Q: A phenylalanine, with aliphatic and acidic residues for company, marks this site on the acyl carrier protein of Paenibacillus cellulosilyticus.

The target is: MRLDQRYKQVLDKYVKVSKVEITGSESFQDLGIDSMSSINLLVELEELLGVEVAPELLTEDTFSSVGKLWDVFAGLLQQRSLNV

The starting 92-residue minibinder is: MTLEEKFEEVGMKEFDSEFMQELKDRLKKRFPGFSSEGMVLALLVLVYRKMRKREEEILEMSEEEAREVFREYAKEGFEELIEILEKLEAAQ

Structure prediction before any mutation:
């Protein structure tokens, strides 16, 4: 699976390990991204994409993997596109 | 200094505190089928957003003052998160 380029751009700022290809199944811990950094990653992504993750979407699963966090944002972007 | 930088500084000092450990333990006991790490991260996003509403004020605070605000918002966010998770649990 190929990550969204905007997500990859933000994510690359936070990655602390040498990994050539990020598939989405990685945990943030696998990439050397600590808990506080993962919060800042979410916030930066919200600002870049112009969306905000509603509290109801902040589940215990939101930060379970790189792909899970993106699934939340992809859903928000798709929803915004459908409401045009 | 940005709000994100100050939040990270304060959060790093509070993350392993007795206060935060107690909240984590209460979440784990109440929702044993949910990831306790994931629940804490969701809580921290709620705290960040509360602090963002007072960004200018927070940035002017001393570290200890900002840590007190962080702890107060963590108590508030904890109650909000409980409601959110109870709804998710009921929907399963």

How do they meet?

A: Mostly through binder helices 1 and 3. Structures and outcomes alike are computed rather than measured, so each binding change reflects how a model judges that variant's interface. Every variant is made from and compared with the parent, the best design so far.

Q: Does the R52K variant bind better or worse than the parent?

A: Neither; predicted binding is about the same. In helix 3, arginine only grazes target E52 and lysine only grazes target E47, so little seems at stake in this pose. R52 stays.

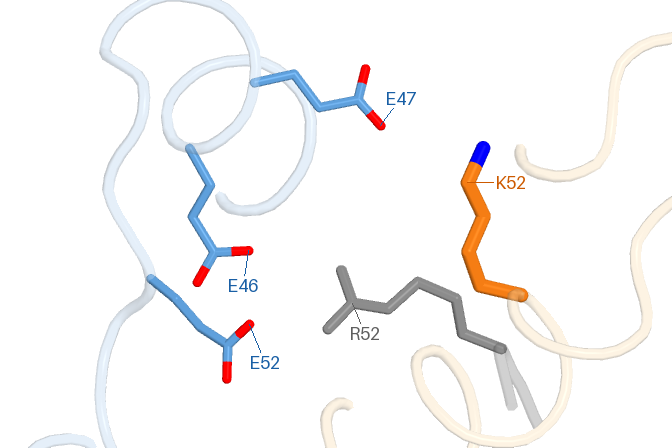
R52K near target E46, E47 and E52, with the old side chain gray, the new one orange and target residues blue. The close-ups each come from a single predicted structure, whose polar contacts are dashed; only those that persist from model to model count as bonds in the text.

Q: Is V45F a good idea or a bad one?

A: A bad one; predicted binding drops sharply. V45, in helix 3, rests against target I39 and L58. Phenylalanine keeps L58, loses I39 and reaches L42, E46 and V53. The ring is probably too bulky here, and valine stays.

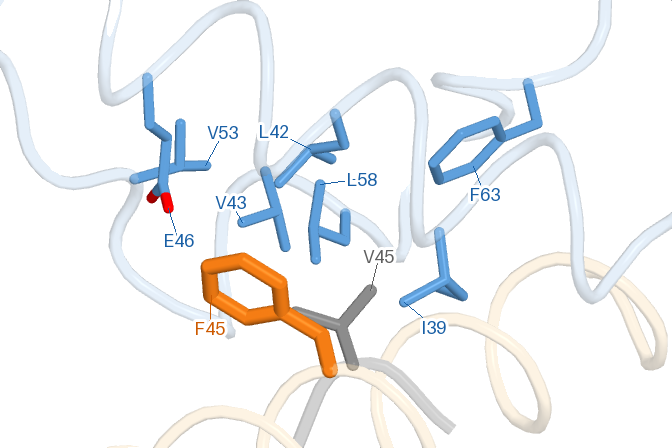
V45F among target I39, L42, V43, E46, V53, L58 and F63.

Q: How does G38D compare with the parent?

A: It is predicted to outperform it and becomes the parent. The helix 3 glycine hardly reaches target T59 and E60. Aspartate packs against T59 and hydrogen-bonds to E60's backbone, despite sharing E60's charge. The pose also shifts: binder E4 leaves target N40 for K13 and Y14, and binder F7 loses target M36. The gain may therefore be more than local.

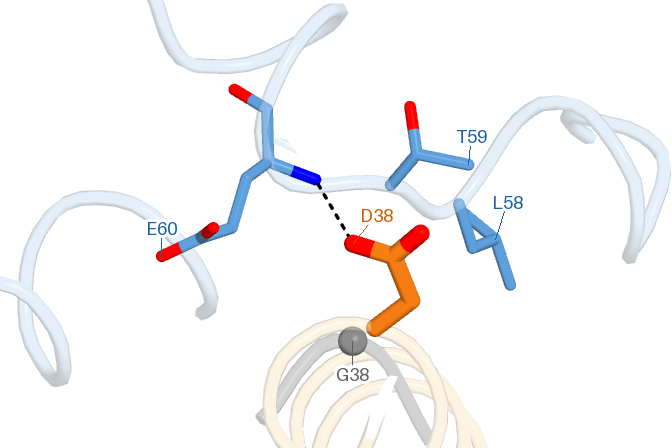
G38D by target L58, T59 and E60, with the old binder laid onto the new pose.

Q: Is L41I enhancing, neutral or detrimental?

A: Enhancing, by prediction, and it carries forward. This helix 3 position keeps target T59, E60 and F63 while trading I39 for L58. Branching nearer the backbone may fit that patch better.

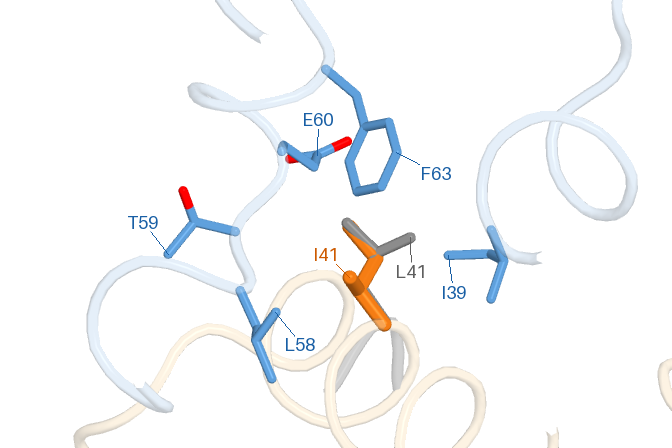
L41I among target I39, L58, T59, E60 and F63.

Q: Is E37K an improvement?

A: No; modelled binding is neither better nor worse, so E37 stays. In helix 3, lysine replaces a like-charge approach to target E60 with a salt bridge. The contacts don't explain why that brings no gain.

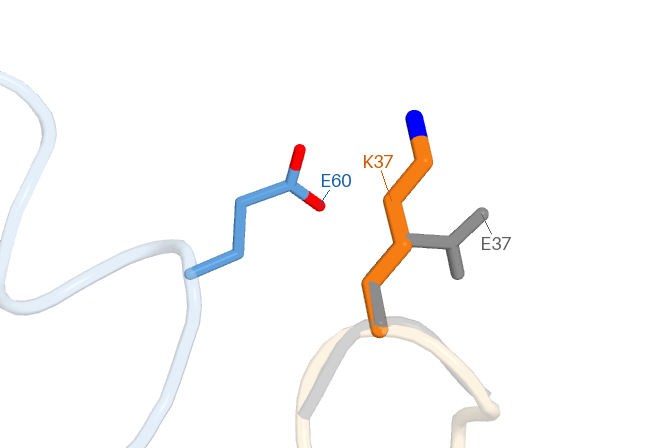
E37K beside target E60.

Q: True or false: E8I binds less tightly than the parent.

A: True in the prediction, and it is dropped. E8, in helix 1, forms a salt bridge with target K16, hydrogen-bonds to S37 and lies against D34. Isoleucine instead packs against target M36, S37 and N40, while binder R52 loses its hydrogen bond to N40. The new packing apparently cannot replace the polar bonds.

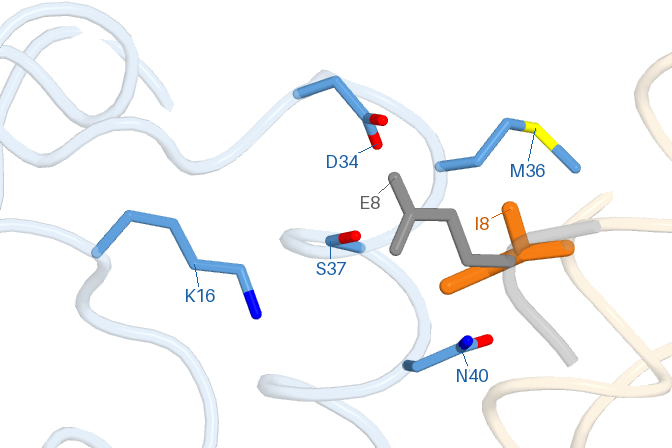
E8I near target K16, D34, M36, S37 and N40.

Q: Does the variant with K53E, L59P, R71K and G77A bind more or less tightly than the parent?

A: Far less tightly in the prediction, so none of the swaps is kept. These helix 3 and 4 positions have no consistent target contact before or after, yet binder E4 loses target Y14 and binder E8 loses target K16. Proline may disrupt helix 3, though no swap is isolated.

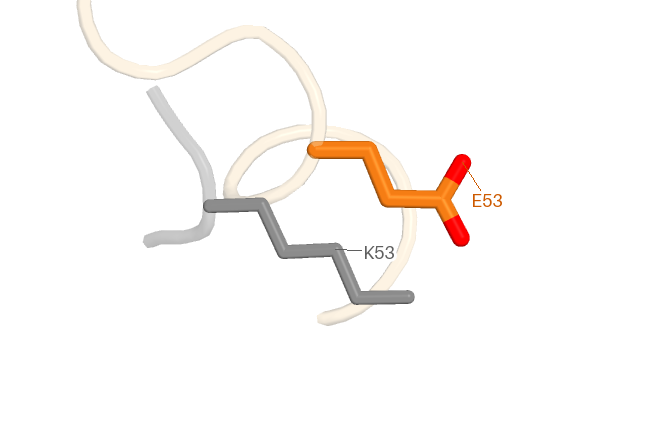
K53E, with no target residue close enough to draw.

Q: Is combining K6I, Y48F, I84D and K87R a good idea or a bad one?

A: A good one; predicted affinity rises, and all four join the parent. In helix 3, F48 sheds the hydroxyl, keeps target I39 and N40, and adds M36. In helix 4, D84 touches target P55 as isoleucine does, while binder L88 gains P55 and E56. Binder positions 6 and 87 make no lasting contact either way. The added packing may help, but no single swap can take credit.

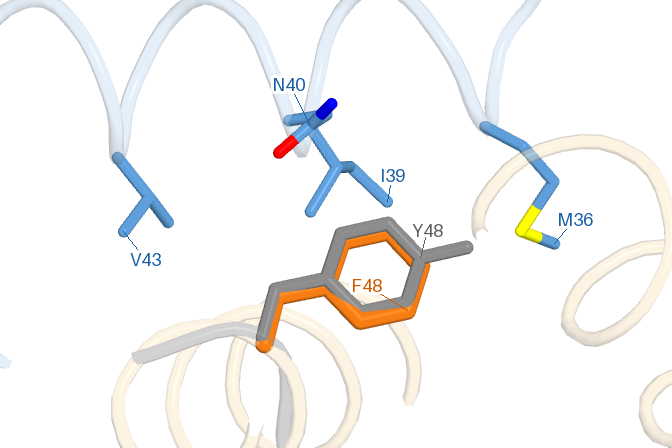
Y48F near target M36, I39, N40 and V43.

Q: How does E37K fare on this parent?

A: It is expected to match it and is left out. Lysine again bridges to target E60, relieving a like-charge pairing. Perhaps water screens these charges enough that either sign serves.

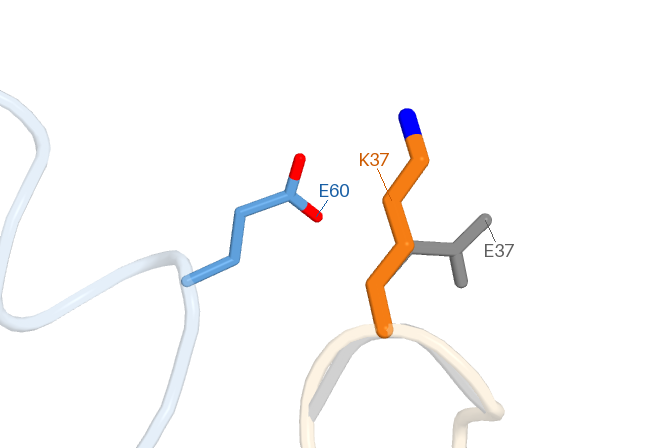
E37K next to target E60.

Q: How would you classify E4S, F7L, M12K and D38G together?

A: Neutral for predicted affinity; the parent stands. In helix 1, S4 gives up the salt bridge to target K13 but hydrogen-bonds to Y14 and, through backbone, N40. Binder L7 keeps target N40, and binder K12 keeps target M36 while bridging to D34. Binder G38 loses target T59 and E60, just brushing L58. Gains and losses may cancel.

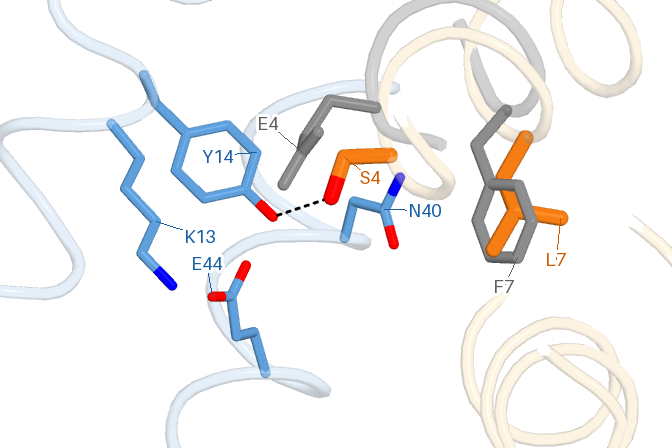
E4S and F7L near target K13, Y14, N40 and E44.

Q: Does L88I improve binding?

A: No; computed binding holds steady, and L88 stays. Both isomers lie against target P55 and E56 from helix 4, suggesting that branching matters little here.

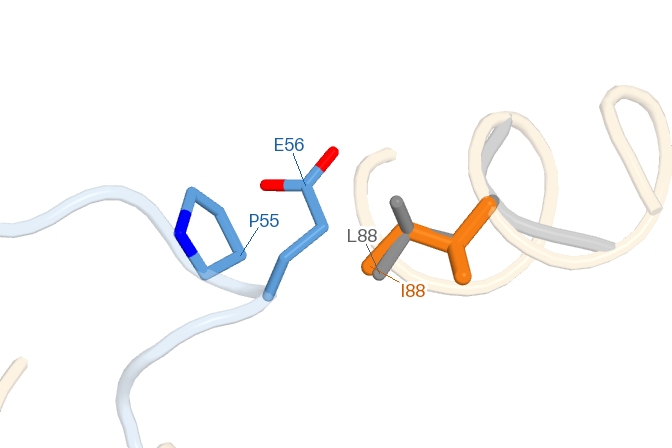
L88I beside target P55 and E56.

Q: True or false: combining E4D, E37Y, I41V and A42R weakens binding.

A: True; predicted binding falls, and the set is dropped. The shorter binder D4 keeps target Y14 but loses the K13 bridge. In helix 3, Y37 still touches target E60, V41 retains only target F63, and R42 keeps target L58 while adding a hydrogen bond to P55's backbone. The losses may outweigh that bond, but no one swap can be blamed.

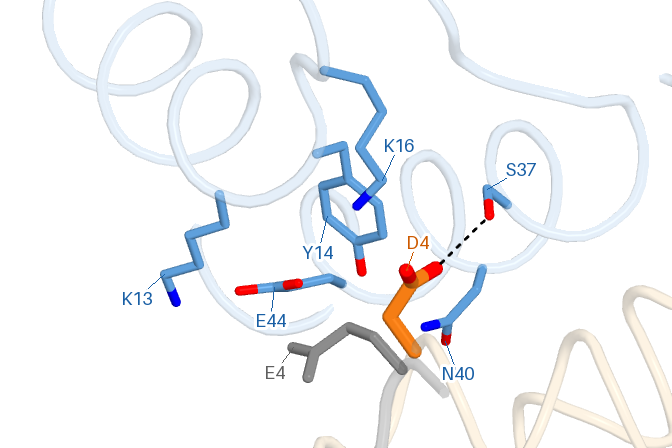
E4D near target K13, Y14, K16, S37, N40 and E44.

Q: Is E22G better or worse than the parent?

A: Neither, by prediction, so E22 stays. This helix 2 position has no regular contact with the target as either residue.

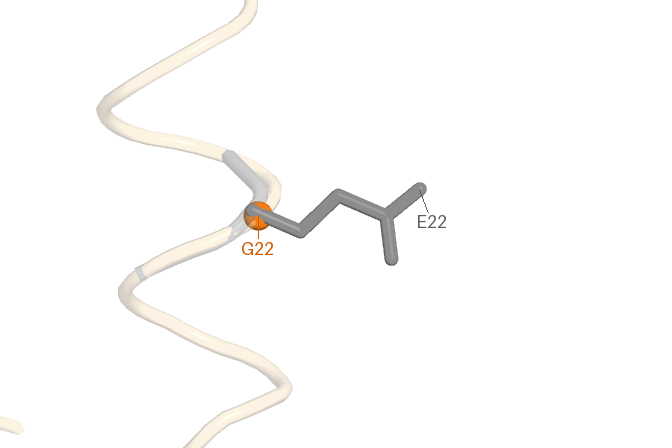
E22G, with no target residue within drawing range.

Q: L44M: good idea or bad?

A: Neither, really; modelled binding holds, and L44 stays. Leucine and the more flexible methionine both cover target M36 and I39 from helix 3, so either hydrophobic chain seems adequate.

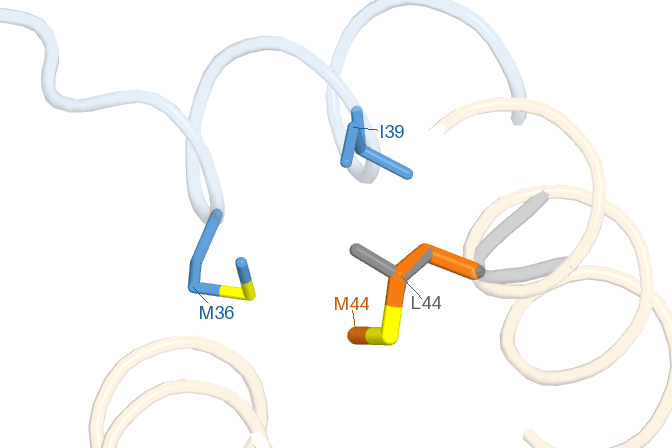
L44M beside target M36 and I39.

Q: How does I41V alone compare?

A: It is predicted to match the parent, which keeps I41. Valine preserves contact with target L58, T59, E60 and F63, and binder V45 gains target I39. Valine shares isoleucine's early branching, and by itself does not reproduce the decline seen in combination.

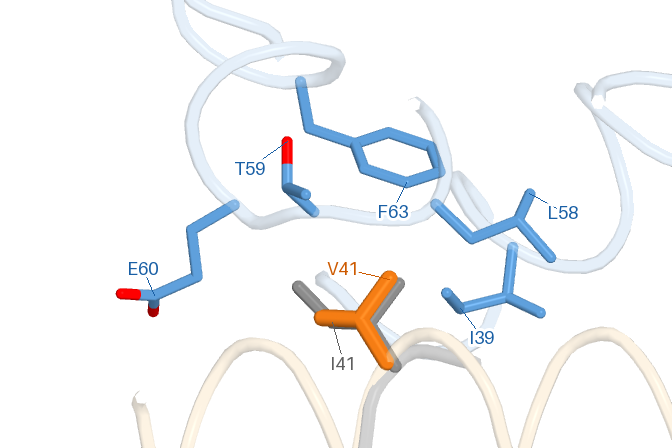
I41V among target I39, L58, T59, E60 and F63.

Q: Is E8Q enhancing, neutral or detrimental?

A: Neutral in the prediction; E8 stays. Glutamine remains against target D34 and turns a like-charge encounter into a hydrogen bond. Taken with E8I, this suggests that polarity matters more than charge here.

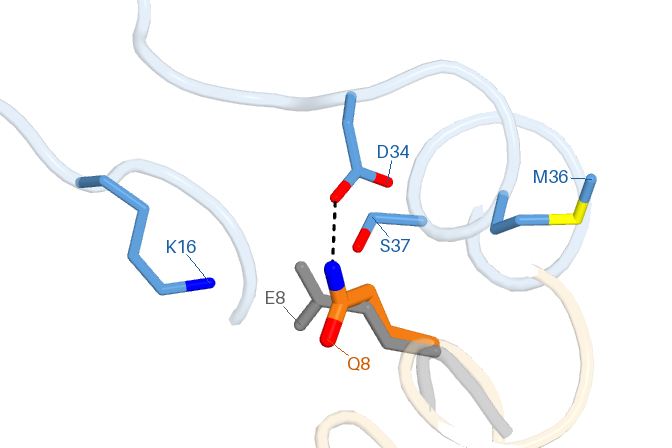
E8Q near target K16, D34, M36 and S37.

Q: Is E4Y an improvement?

A: No, a predicted regression, so E4 stays. Tyrosine keeps target Y14 but exchanges the K13 salt bridge for a hydrogen bond to its backbone, and binder E8 loses its packing against target D34. The variant containing S4 tolerates losing that bridge, so bulk may contribute too.

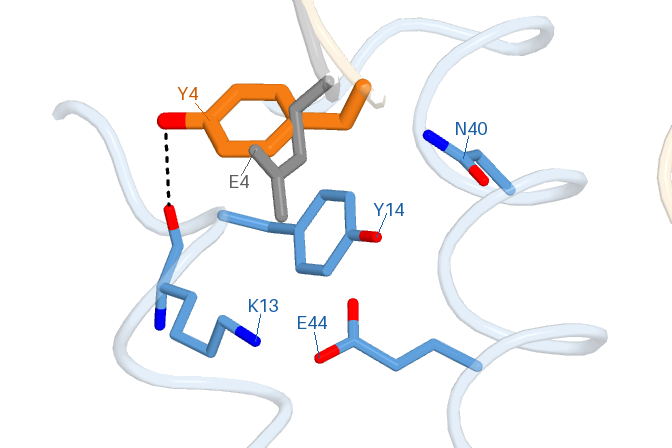
E4Y near target K13, Y14, N40 and E44.

Q: Which design is best overall?

A: The one carrying K6I, G38D, L41I, Y48F, I84D and K87R. It is predicted to bind far better than the start, with a confidently modelled interface.

Its sequence is: MTLEEIFEEVGMKEFDSEFMQELKDRLKKRFPGFSSEDMVIALLVLVFRKMRKREEEILEMSEEEAREVFREYAKEGFEELIEDLERLEAAQ

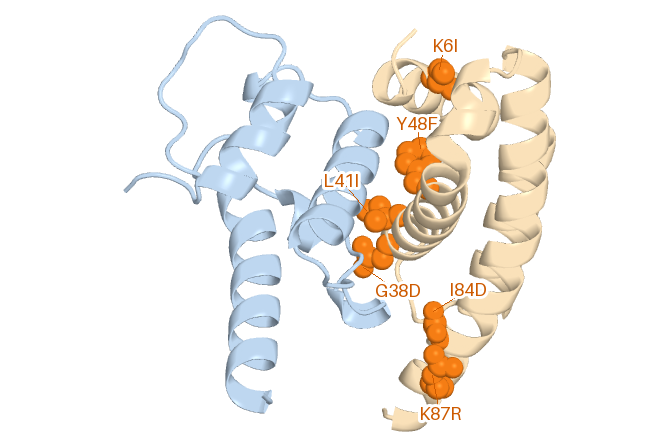
The final complex, with the target pale blue, the binder pale orange and side chains changed from the start as orange spheres.

Q: What does this target want from a binder?

A: The predictions favor a hydrophobic face on helix 3: isoleucine or valine at 41 against target L58 and F63, compact valine at 45, and leucine or methionine at 44 against target M36 and I39. Binder F48 extends that face, though its support comes from a combination. In helix 4, leucine or isoleucine at 88 covers target P55.

Polar contacts surround this core. Aspartate at binder 38 is favored on its own, although glycine is tolerated alongside helix 1 swaps. Binder E4 pairs with target K13, and binder position 8 suits glutamate or glutamine. Binder R49 bridges to target E46 and E52, and binder R52 to target E47, though neither is varied in the final pose.

Reversing the charge at binder 37 brings no predicted gain. The predictions argue against phenylalanine at 45, tyrosine at 4, isoleucine at 8 and, less certainly, proline within helix 3.